# Mutations in a minibinder for a Pseudomonas fimbrial protein

The target is a fimbrial protein from Pseudomonas, or possibly one domain of it.

Target sequence: MNRRRSSEPLALGLSLLLAALPRLGFGQENVQFHGRLIAPACTVGDQGQRLEVEFKSQIAIGKIDGENYRQQVPYQVDCEGQGGAGLVWRVKLTFKGIPADFDPKVLKTSVTGLGIKLRLGDEDFAVDQSRPVNLADLPRLEAVPVKESGVKLPNSLFSASASLMAELY

The site comprises an extended segment from Gly27 to Pro40, a loop from Ala85 to Arg90, and the terminal Leu168 and Tyr169. The binder has 64 residues, and its third strand pairs with the extended segment through backbone hydrogen bonds.

Starting binder sequence: MSSLGEAKRMDASEDGRTEEVIVQVEGYIFEFTVEAIDPDDTIKDDDAAFEAAVERARAILASQ

Modelled complex:
Amino acid sequence: MNRRRSSEPLALGLSLLLAALPRLGFGQENVQFHGRLIAPACTVGDQGQRLEVEFKSQIAIGKIDGENYRQQVPYQVDCEGQGGAGLVWRVKLTFKGIPADFDPKVLKTSVTGLGIKLRLGDEDFAVDQSRPVNLADLPRLEAVPVKESGVKLPNSLFSASASLMAELY
Amino acid sequence: MSSLGEAKRMDASEDGRTEEVIVQVEGYIFEFTVEAIDPDDTIKDDDAAFEAAVERARAILASQ
Repeated sequence: MNRRRSSEPLALGLSLLLAALPRLGFGQENVQFHGRLIAPACTVGDQGQRLEVEFKSQIAIGKIDGENYRQQVPYQVDCEGQGGAGLVWRVKLTFKGIPADFDPKVLKTSVTGLGIKLRLGDEDFAVDQSRPVNLADLPRLEAVPVKESGVKLPNSLFSASASLMAELY
Repeated sequence: MSSLGEAKRMDASEDGRTEEVIVQVEGYIFEFTVEAIDPDDTIKDDDAAFEAAVERARAILASQ
């Protein structure tokens, strides 16, 4: 009539305590929840969906300094399911692309030694970086060429390709 | 409070039996109606019901 037999009445008492403890631990015994789970998709429209940057063939290479030749990239963000109740949703924007060999923060172009730096608002926006954004007041997106120090660049058109992704988080 | 994620109380019924709560957690949106279980009862503690909705949303995600 060992401790195992005497422990079974304690197991019954523990079962009562466990029933009470889970309910107390979760708190809200007098309400129930009905509803739906939504995983809305965000889409990036305009040039932000596929960022293609081209510069005229008459760019002065000596003036490529990460400030000159800025181009605004128009983009739109639409997140399905955000329109209920007027809430300000938490949205992040991610810059996806192949980084340049000389600087992992800038976008690789068709020309070795030439990269594209993005700026979101007044701040640099690195390849693979995610940034929170306000859908009611989207920050300005700009693309600006940068070059590797000491590299001669050809007089040619150049292009780069990237994408922006928007997600609720 | 502020660590519970982004959530907002919406409409409550005039009889005090239901409340709509919207919760955004980890990229998901939960649209809950919170309802008193006992048909003769009301939601007794609106703040606790709101916090329970946020905790329910987190628990649902954790079970994934």

All structures and binding outcomes here are computed, not measured. Each design is compared with the template, the best design up to that point.

## The second and third strands

Substituting phenylalanine 32 to leucine, together with alanine 49 to serine, is predicted to be neutral for affinity. On the binder's third strand, Leu32 rests against target Phe33 as the phenylalanine does. In the helix, Ser49 gives up only a marginal contact with that ring. The template is unchanged.

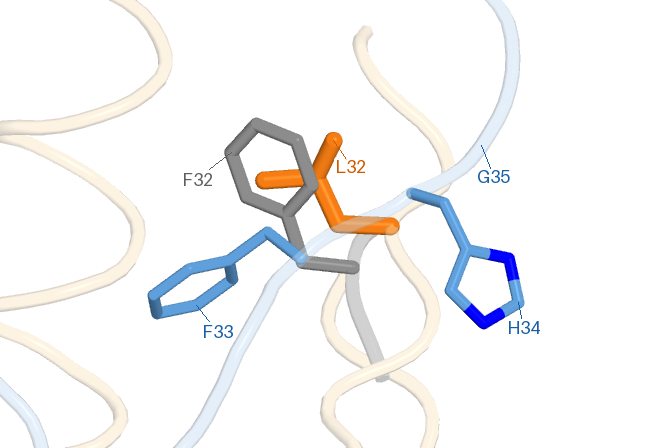
Phenylalanine 32 to leucine beside target Phe33, His34 and Gly35, with the old side chain gray, the new one orange and target residues blue. Throughout, dashed lines are the polar contacts of just the one model drawn; the description keeps to bonds found in a majority of the models.

Relative to the template, isoleucine 22 to phenylalanine does not alter the predicted association. The larger second-strand residue keeps target Leu87 and reaches Trp89. Contacts with target Ile38 and Phe33 lapse elsewhere, perhaps offsetting that gain, and Ile22 stays.

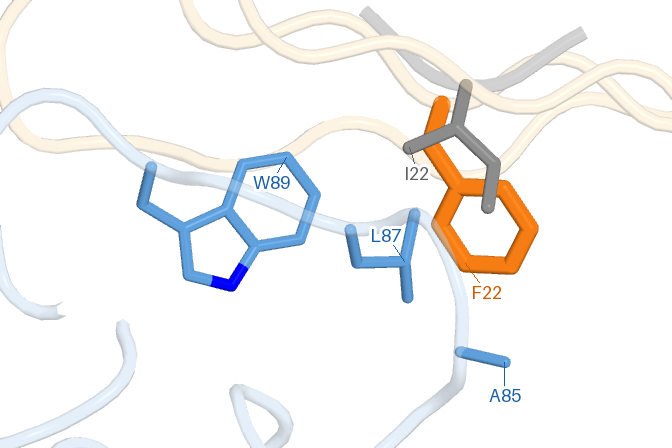
Isoleucine 22 to phenylalanine near target Ala85, Leu87 and Trp89.

Glutamine 24 to phenylalanine, placed in the template, seems unfavorable to predicted binding. From the second strand, Gln24 lies against target Arg90 and hydrogen bonds to the backbone of Arg90 and Tyr169. A phenyl ring cannot make these bonds, which may be why no reliable pose emerges.

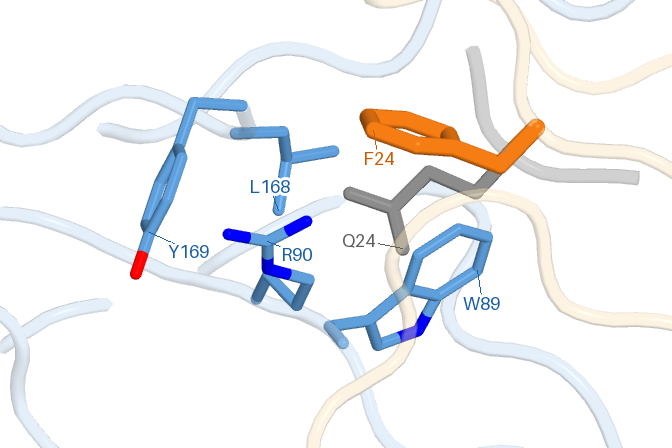
Glutamine 24 to phenylalanine near target Trp89, Arg90, Leu168 and Tyr169.

Next to the template, the design with valine 34 to glutamine and arginine 56 to tyrosine is predicted to bind about equally well. Third-strand Gln34 preserves the valine's packing against target Val31 and Phe33, while Tyr56 in the helix lacks the arginine's steady contact with Phe33. Binder Asp41 gains a hydrogen bond to target Asn30. Neither mutation is kept.

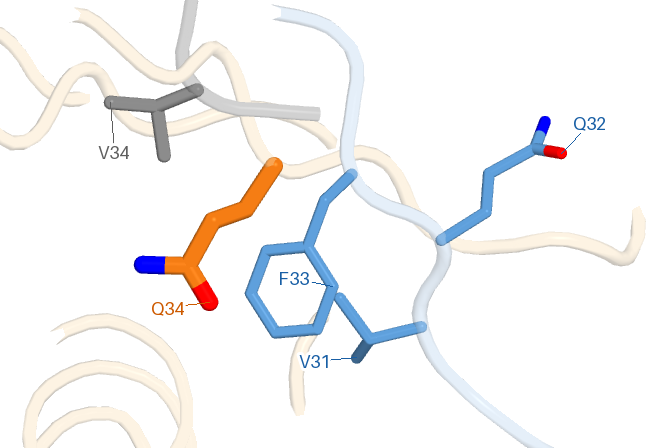
Valine 34 to glutamine beside target Val31, Gln32 and Phe33.

With glutamine 24 to aspartate, predicted binding suffers, and again the pose is uncertain. Aspartate is shorter than glutamine and cannot donate hydrogen bonds. Both replacements at this position suggest that the amide is needed to engage the target's backbone.

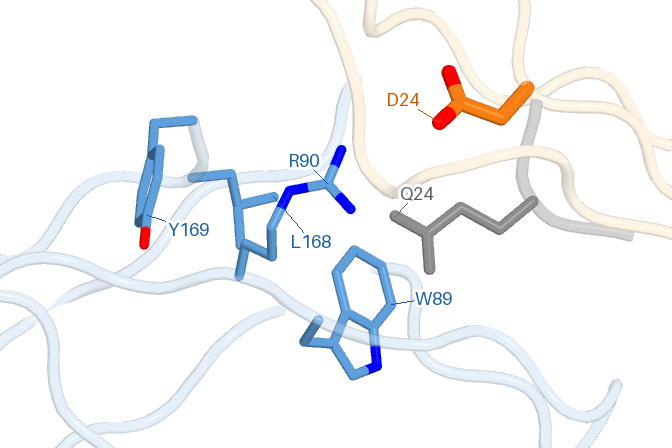
Glutamine 24 to aspartate near target Trp89, Arg90, Leu168 and Tyr169.

## The loop and helix

According to the prediction, the aspartate 41 to asparagine design binds worse than the template. Asp41, in the loop after the third strand, has no stable target contact in the template, and the new design cannot be placed reliably. The contacts do not explain the loss.

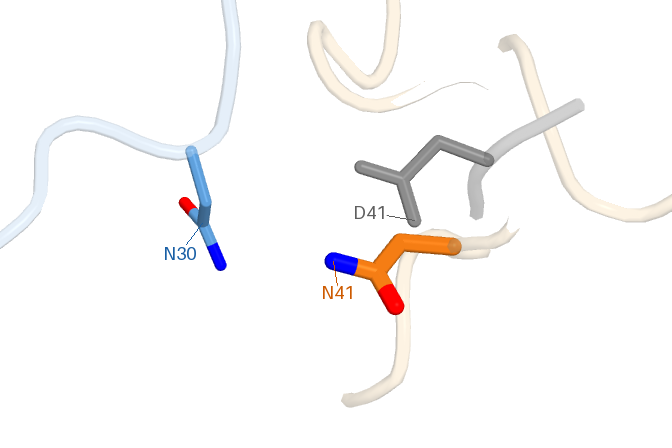
Aspartate 41 to asparagine near target Asn30.

The alanine 52 to glutamine substitution enhances predicted affinity. In the helix, Ala52 only grazes target Phe33, whereas Gln52 lies against Gln28 and Glu29 and hydrogen bonds to the Glu29 backbone. Its length and amide probably secure this end of the target segment. Binder Gly5 and Gln24 also gain hydrogen bonds to target Trp89. This design becomes the template.

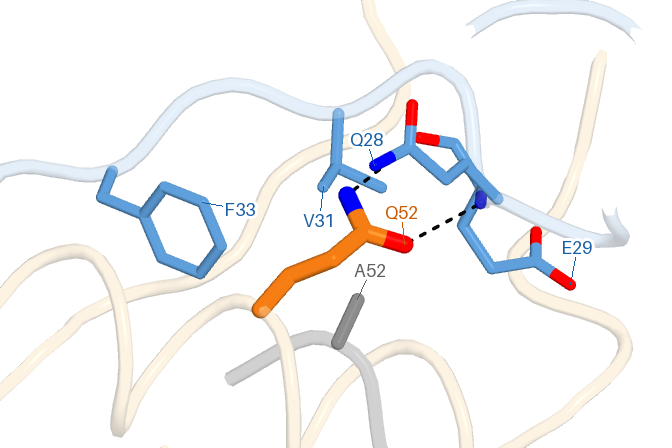
Alanine 52 to glutamine near target Gln28, Glu29, Val31 and Phe33.

## The first and third strands

Relative to the new template, lysine 8 to arginine with phenylalanine 30 to valine weakens the predicted association. First-strand Arg8 trades the lysine's contact with target Trp89 for one with Leu87 and a hydrogen bond to the Gly86 backbone. Third-strand Val30 scarcely reaches target Leu37, on which the phenylalanine rests. The recently gained hydrogen bonds to Trp89 also disappear. Either mutation could be responsible.

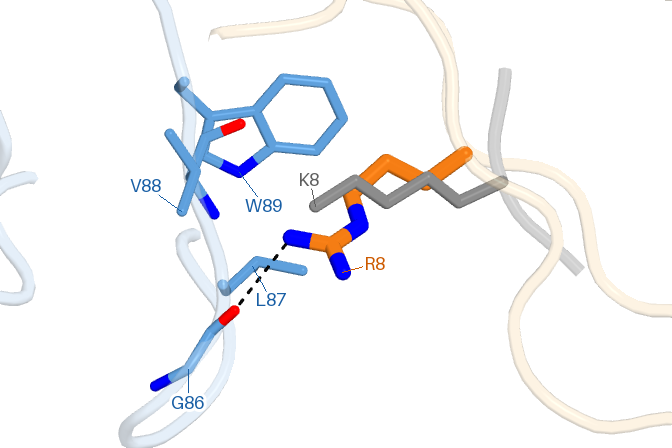
Lysine 8 to arginine near target Gly86, Leu87, Val88 and Trp89.

Glutamate 6 to valine and phenylalanine 32 to tryptophan, placed together in the template, seem strongly favorable to predicted binding. First-strand Val6 packs against target Trp89, which the glutamate only brushes. Trp32 extends the phenylalanine's contact from target Phe33 to His34 and Gly35, plausibly because glycine leaves room for a broad ring. Binder Ser3 gains a hydrogen bond to target Arg90, and binder Lys8 shifts from Trp89 to Leu87. Both mutations enter the template, although their contributions cannot be separated.

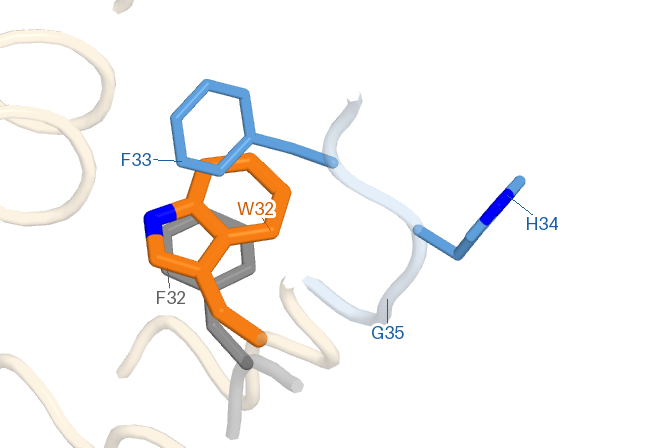
Phenylalanine 32 to tryptophan beside target Phe33, His34 and Gly35.

Next to this template, the design with glycine 5 to asparagine and isoleucine 37 to valine is predicted to bind far worse. First-strand Asn5 is as marginal to target Arg90 as the glycine. Val37, just past the third strand, retains the isoleucine's backbone bond to target Asn30 and its packing against Asn30, Val31 and Gln32. Binder Ile29 loses target Ile38, but the contacts do not account for so large a drop.

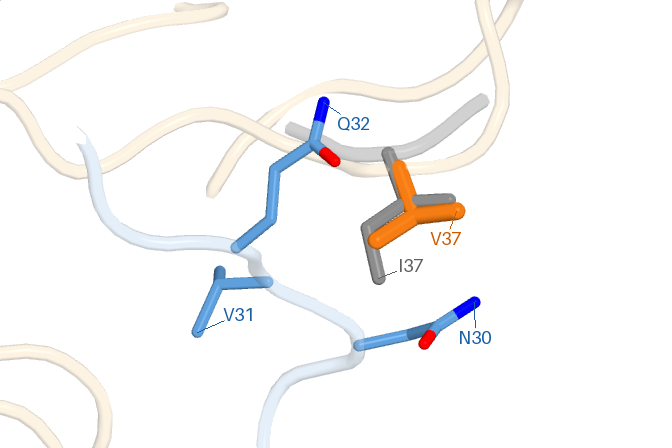
Isoleucine 37 to valine beside target Asn30, Val31 and Gln32.

## The polar side of the third strand

With glutamate 31 to lysine and alanine 49 to serine, predicted binding suffers severely. Binder Glu31 forms a salt bridge with target Arg36. Lys31 keeps the backbone pairing and touches target Ile38, but brings a positive charge close to the arginine. Ser49 loses only a faint contact with target Glu29. Charge reversal is the likelier cause, though it is not tested alone.

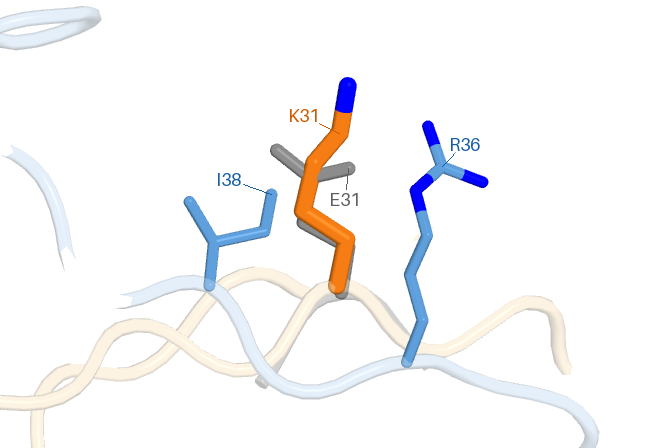
Glutamate 31 to lysine beside target Arg36 and Ile38.

According to the prediction, the glutamate 35 to arginine design binds far worse than the template. Binder Glu35 hydrogen bonds to target Gln32 and His34 and lies against the histidine. Arg35 retains only the backbone pairing with Gln32, probably because a long, positive hydrogen-bond donor cannot stand in for a carboxylate.

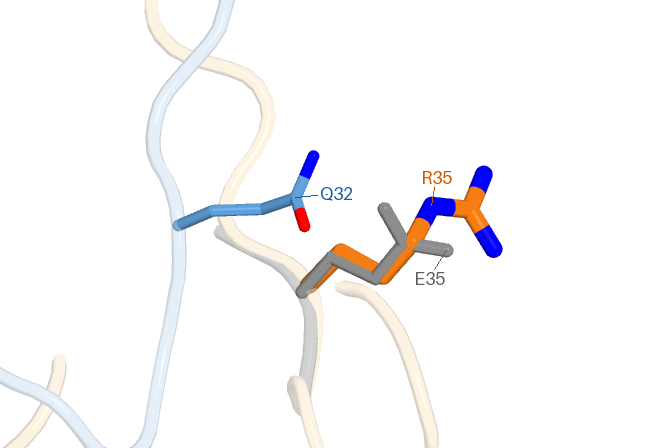
Glutamate 35 to arginine near target Gln32, with the old binder laid onto the new pose.

The glutamate 35 to phenylalanine substitution reduces predicted affinity. The ring packs against target Gln32 and His34, and the backbone pairing survives, but the side-chain hydrogen bonds do not. Both replacements point to those bonds as the glutamate's contribution, with packing at best a partial substitute. Glu35 stays.

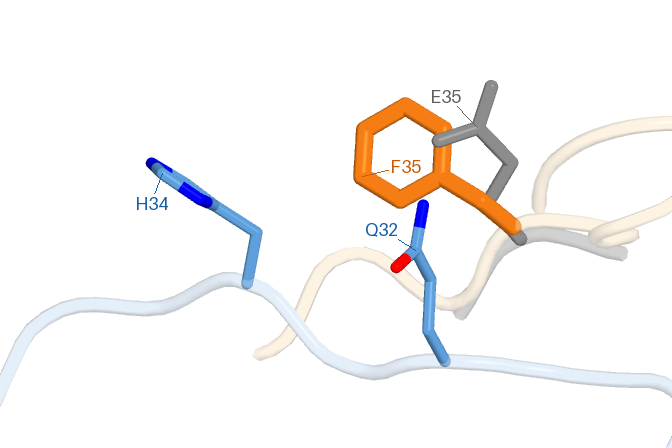
Glutamate 35 to phenylalanine beside target Gln32 and His34.

## The flanks of the paired strand

Relative to the template, lysine 8 to asparagine weakens the predicted association. Both residues touch target Leu87, so the contacts offer no clear explanation. Lysine's longer aliphatic stem may cover the leucine better.

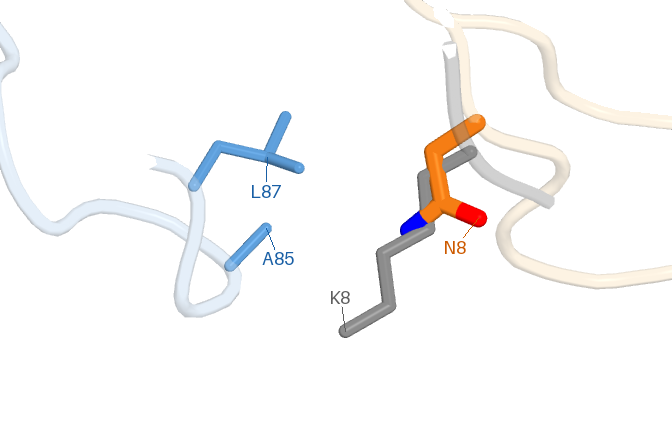
Lysine 8 to asparagine near target Ala85 and Leu87.

Lysine 8 to leucine with lysine 44 to phenylalanine seems strongly unfavorable to predicted binding. Leu8 contacts target Trp89 instead of Leu87, while binder Val6 loses Trp89 and binder Ile22 loses Leu87. In the binder's loop, the backbone hydrogen bond from position 44 moves from target Glu29 to Gln28, against which the new ring rests. Both flanks rearrange, so neither mutation can be singled out.

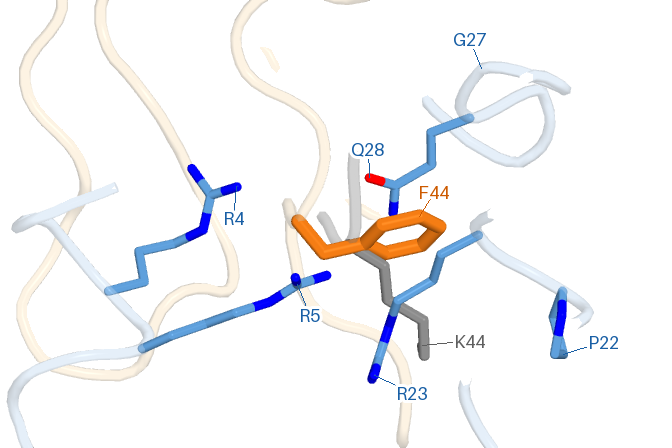
Lysine 44 to phenylalanine with target Gly27, Gln28, Pro22 and Arg23, the old binder laid onto the new pose.

Next to the template, the arginine 56 to tryptophan design is predicted to bind worse. Arg56 packs against target Phe33, but the tryptophan hardly meets it, and binder Lys44 and Asp45 lose their backbone bonds to target Glu29. The earlier design containing Tyr56 gives up the Phe33 contact without a predicted penalty, so the disturbed loop may matter more.

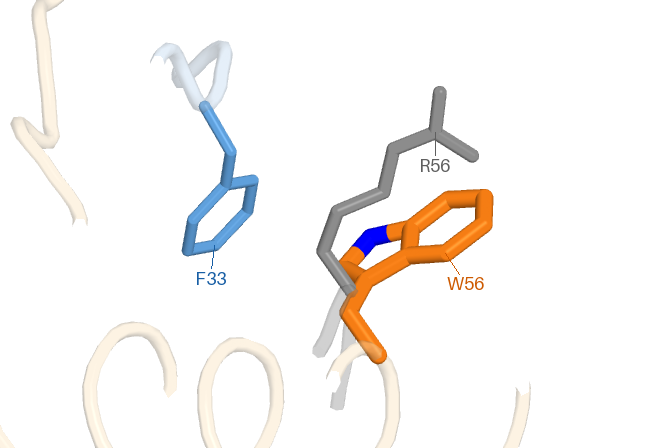
Arginine 56 to tryptophan near target Phe33.

With glutamine 52 to alanine, predicted binding suffers severely. This reversion removes both the packing against target Glu29 and the hydrogen bond to its backbone, leaving a glancing contact with Phe33. Binder Ile43 also loses target Val31. The result supports a direct role for Gln52, which is retained.

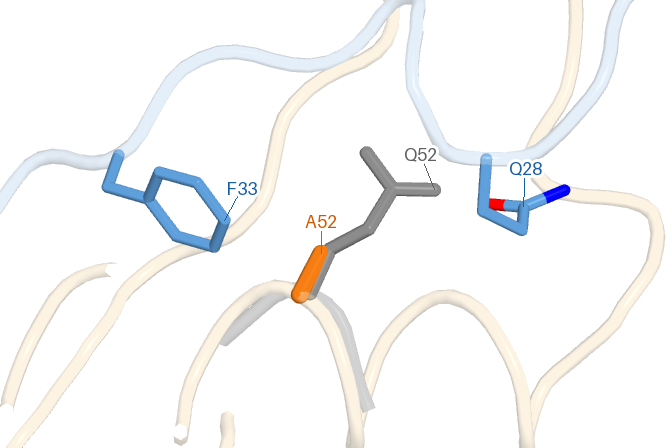
Glutamine 52 to alanine near target Gln28 and Phe33, with the old binder laid onto the new pose.

## The resulting interface

The best design carries glutamate 6 to valine, phenylalanine 32 to tryptophan and alanine 52 to glutamine. It is predicted to bind far better than the starting design, with a confidently modelled interface.

Final binder sequence: MSSLGVAKRMDASEDGRTEEVIVQVEGYIFEWTVEAIDPDDTIKDDDAAFEQAVERARAILASQ

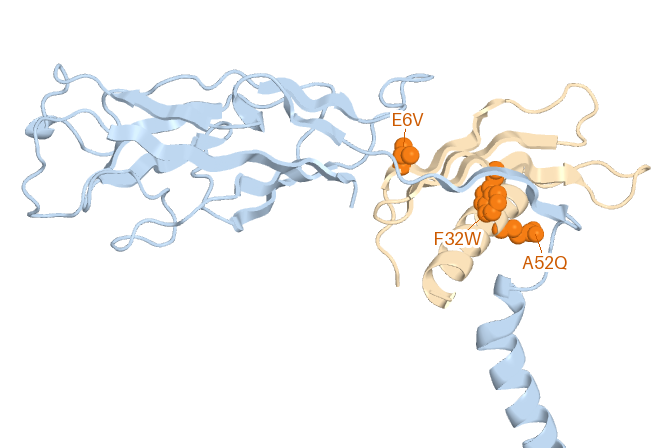
The final complex, with the target pale blue, the binder pale orange and side chains that differ from the start as orange spheres.

The predictions favor a binder strand that pairs with target Asn30 through Ile38, with hydrophobic side chains along it: Ile29 against target Ile38, Pro40, Trp89 and Leu168, Phe30 against Leu37, and Ile37 against Asn30 to Gln32. They also favor a broad aromatic at binder position 32, over target Phe33 to Gly35, combined with a small hydrophobic residue at position 6 against target Trp89.

Among polar residues, the predictions favor glutamines at binder positions 24 and 52, where amides reach the backbone of target Arg90 and Tyr169 and of Glu29, respectively. Glutamate is preferred at binder position 35, facing target Gln32 and His34, and probably at 31, facing Arg36. Changes to avoid are positive charge at these glutamate positions, loss of either glutamine, asparagine in place of binder Lys8 or Asp41, and tryptophan at 56. Added aromatic bulk gives no predicted benefit at binder position 22 and is disfavored where it replaces the hydrogen bonds of Gln24 or Glu35.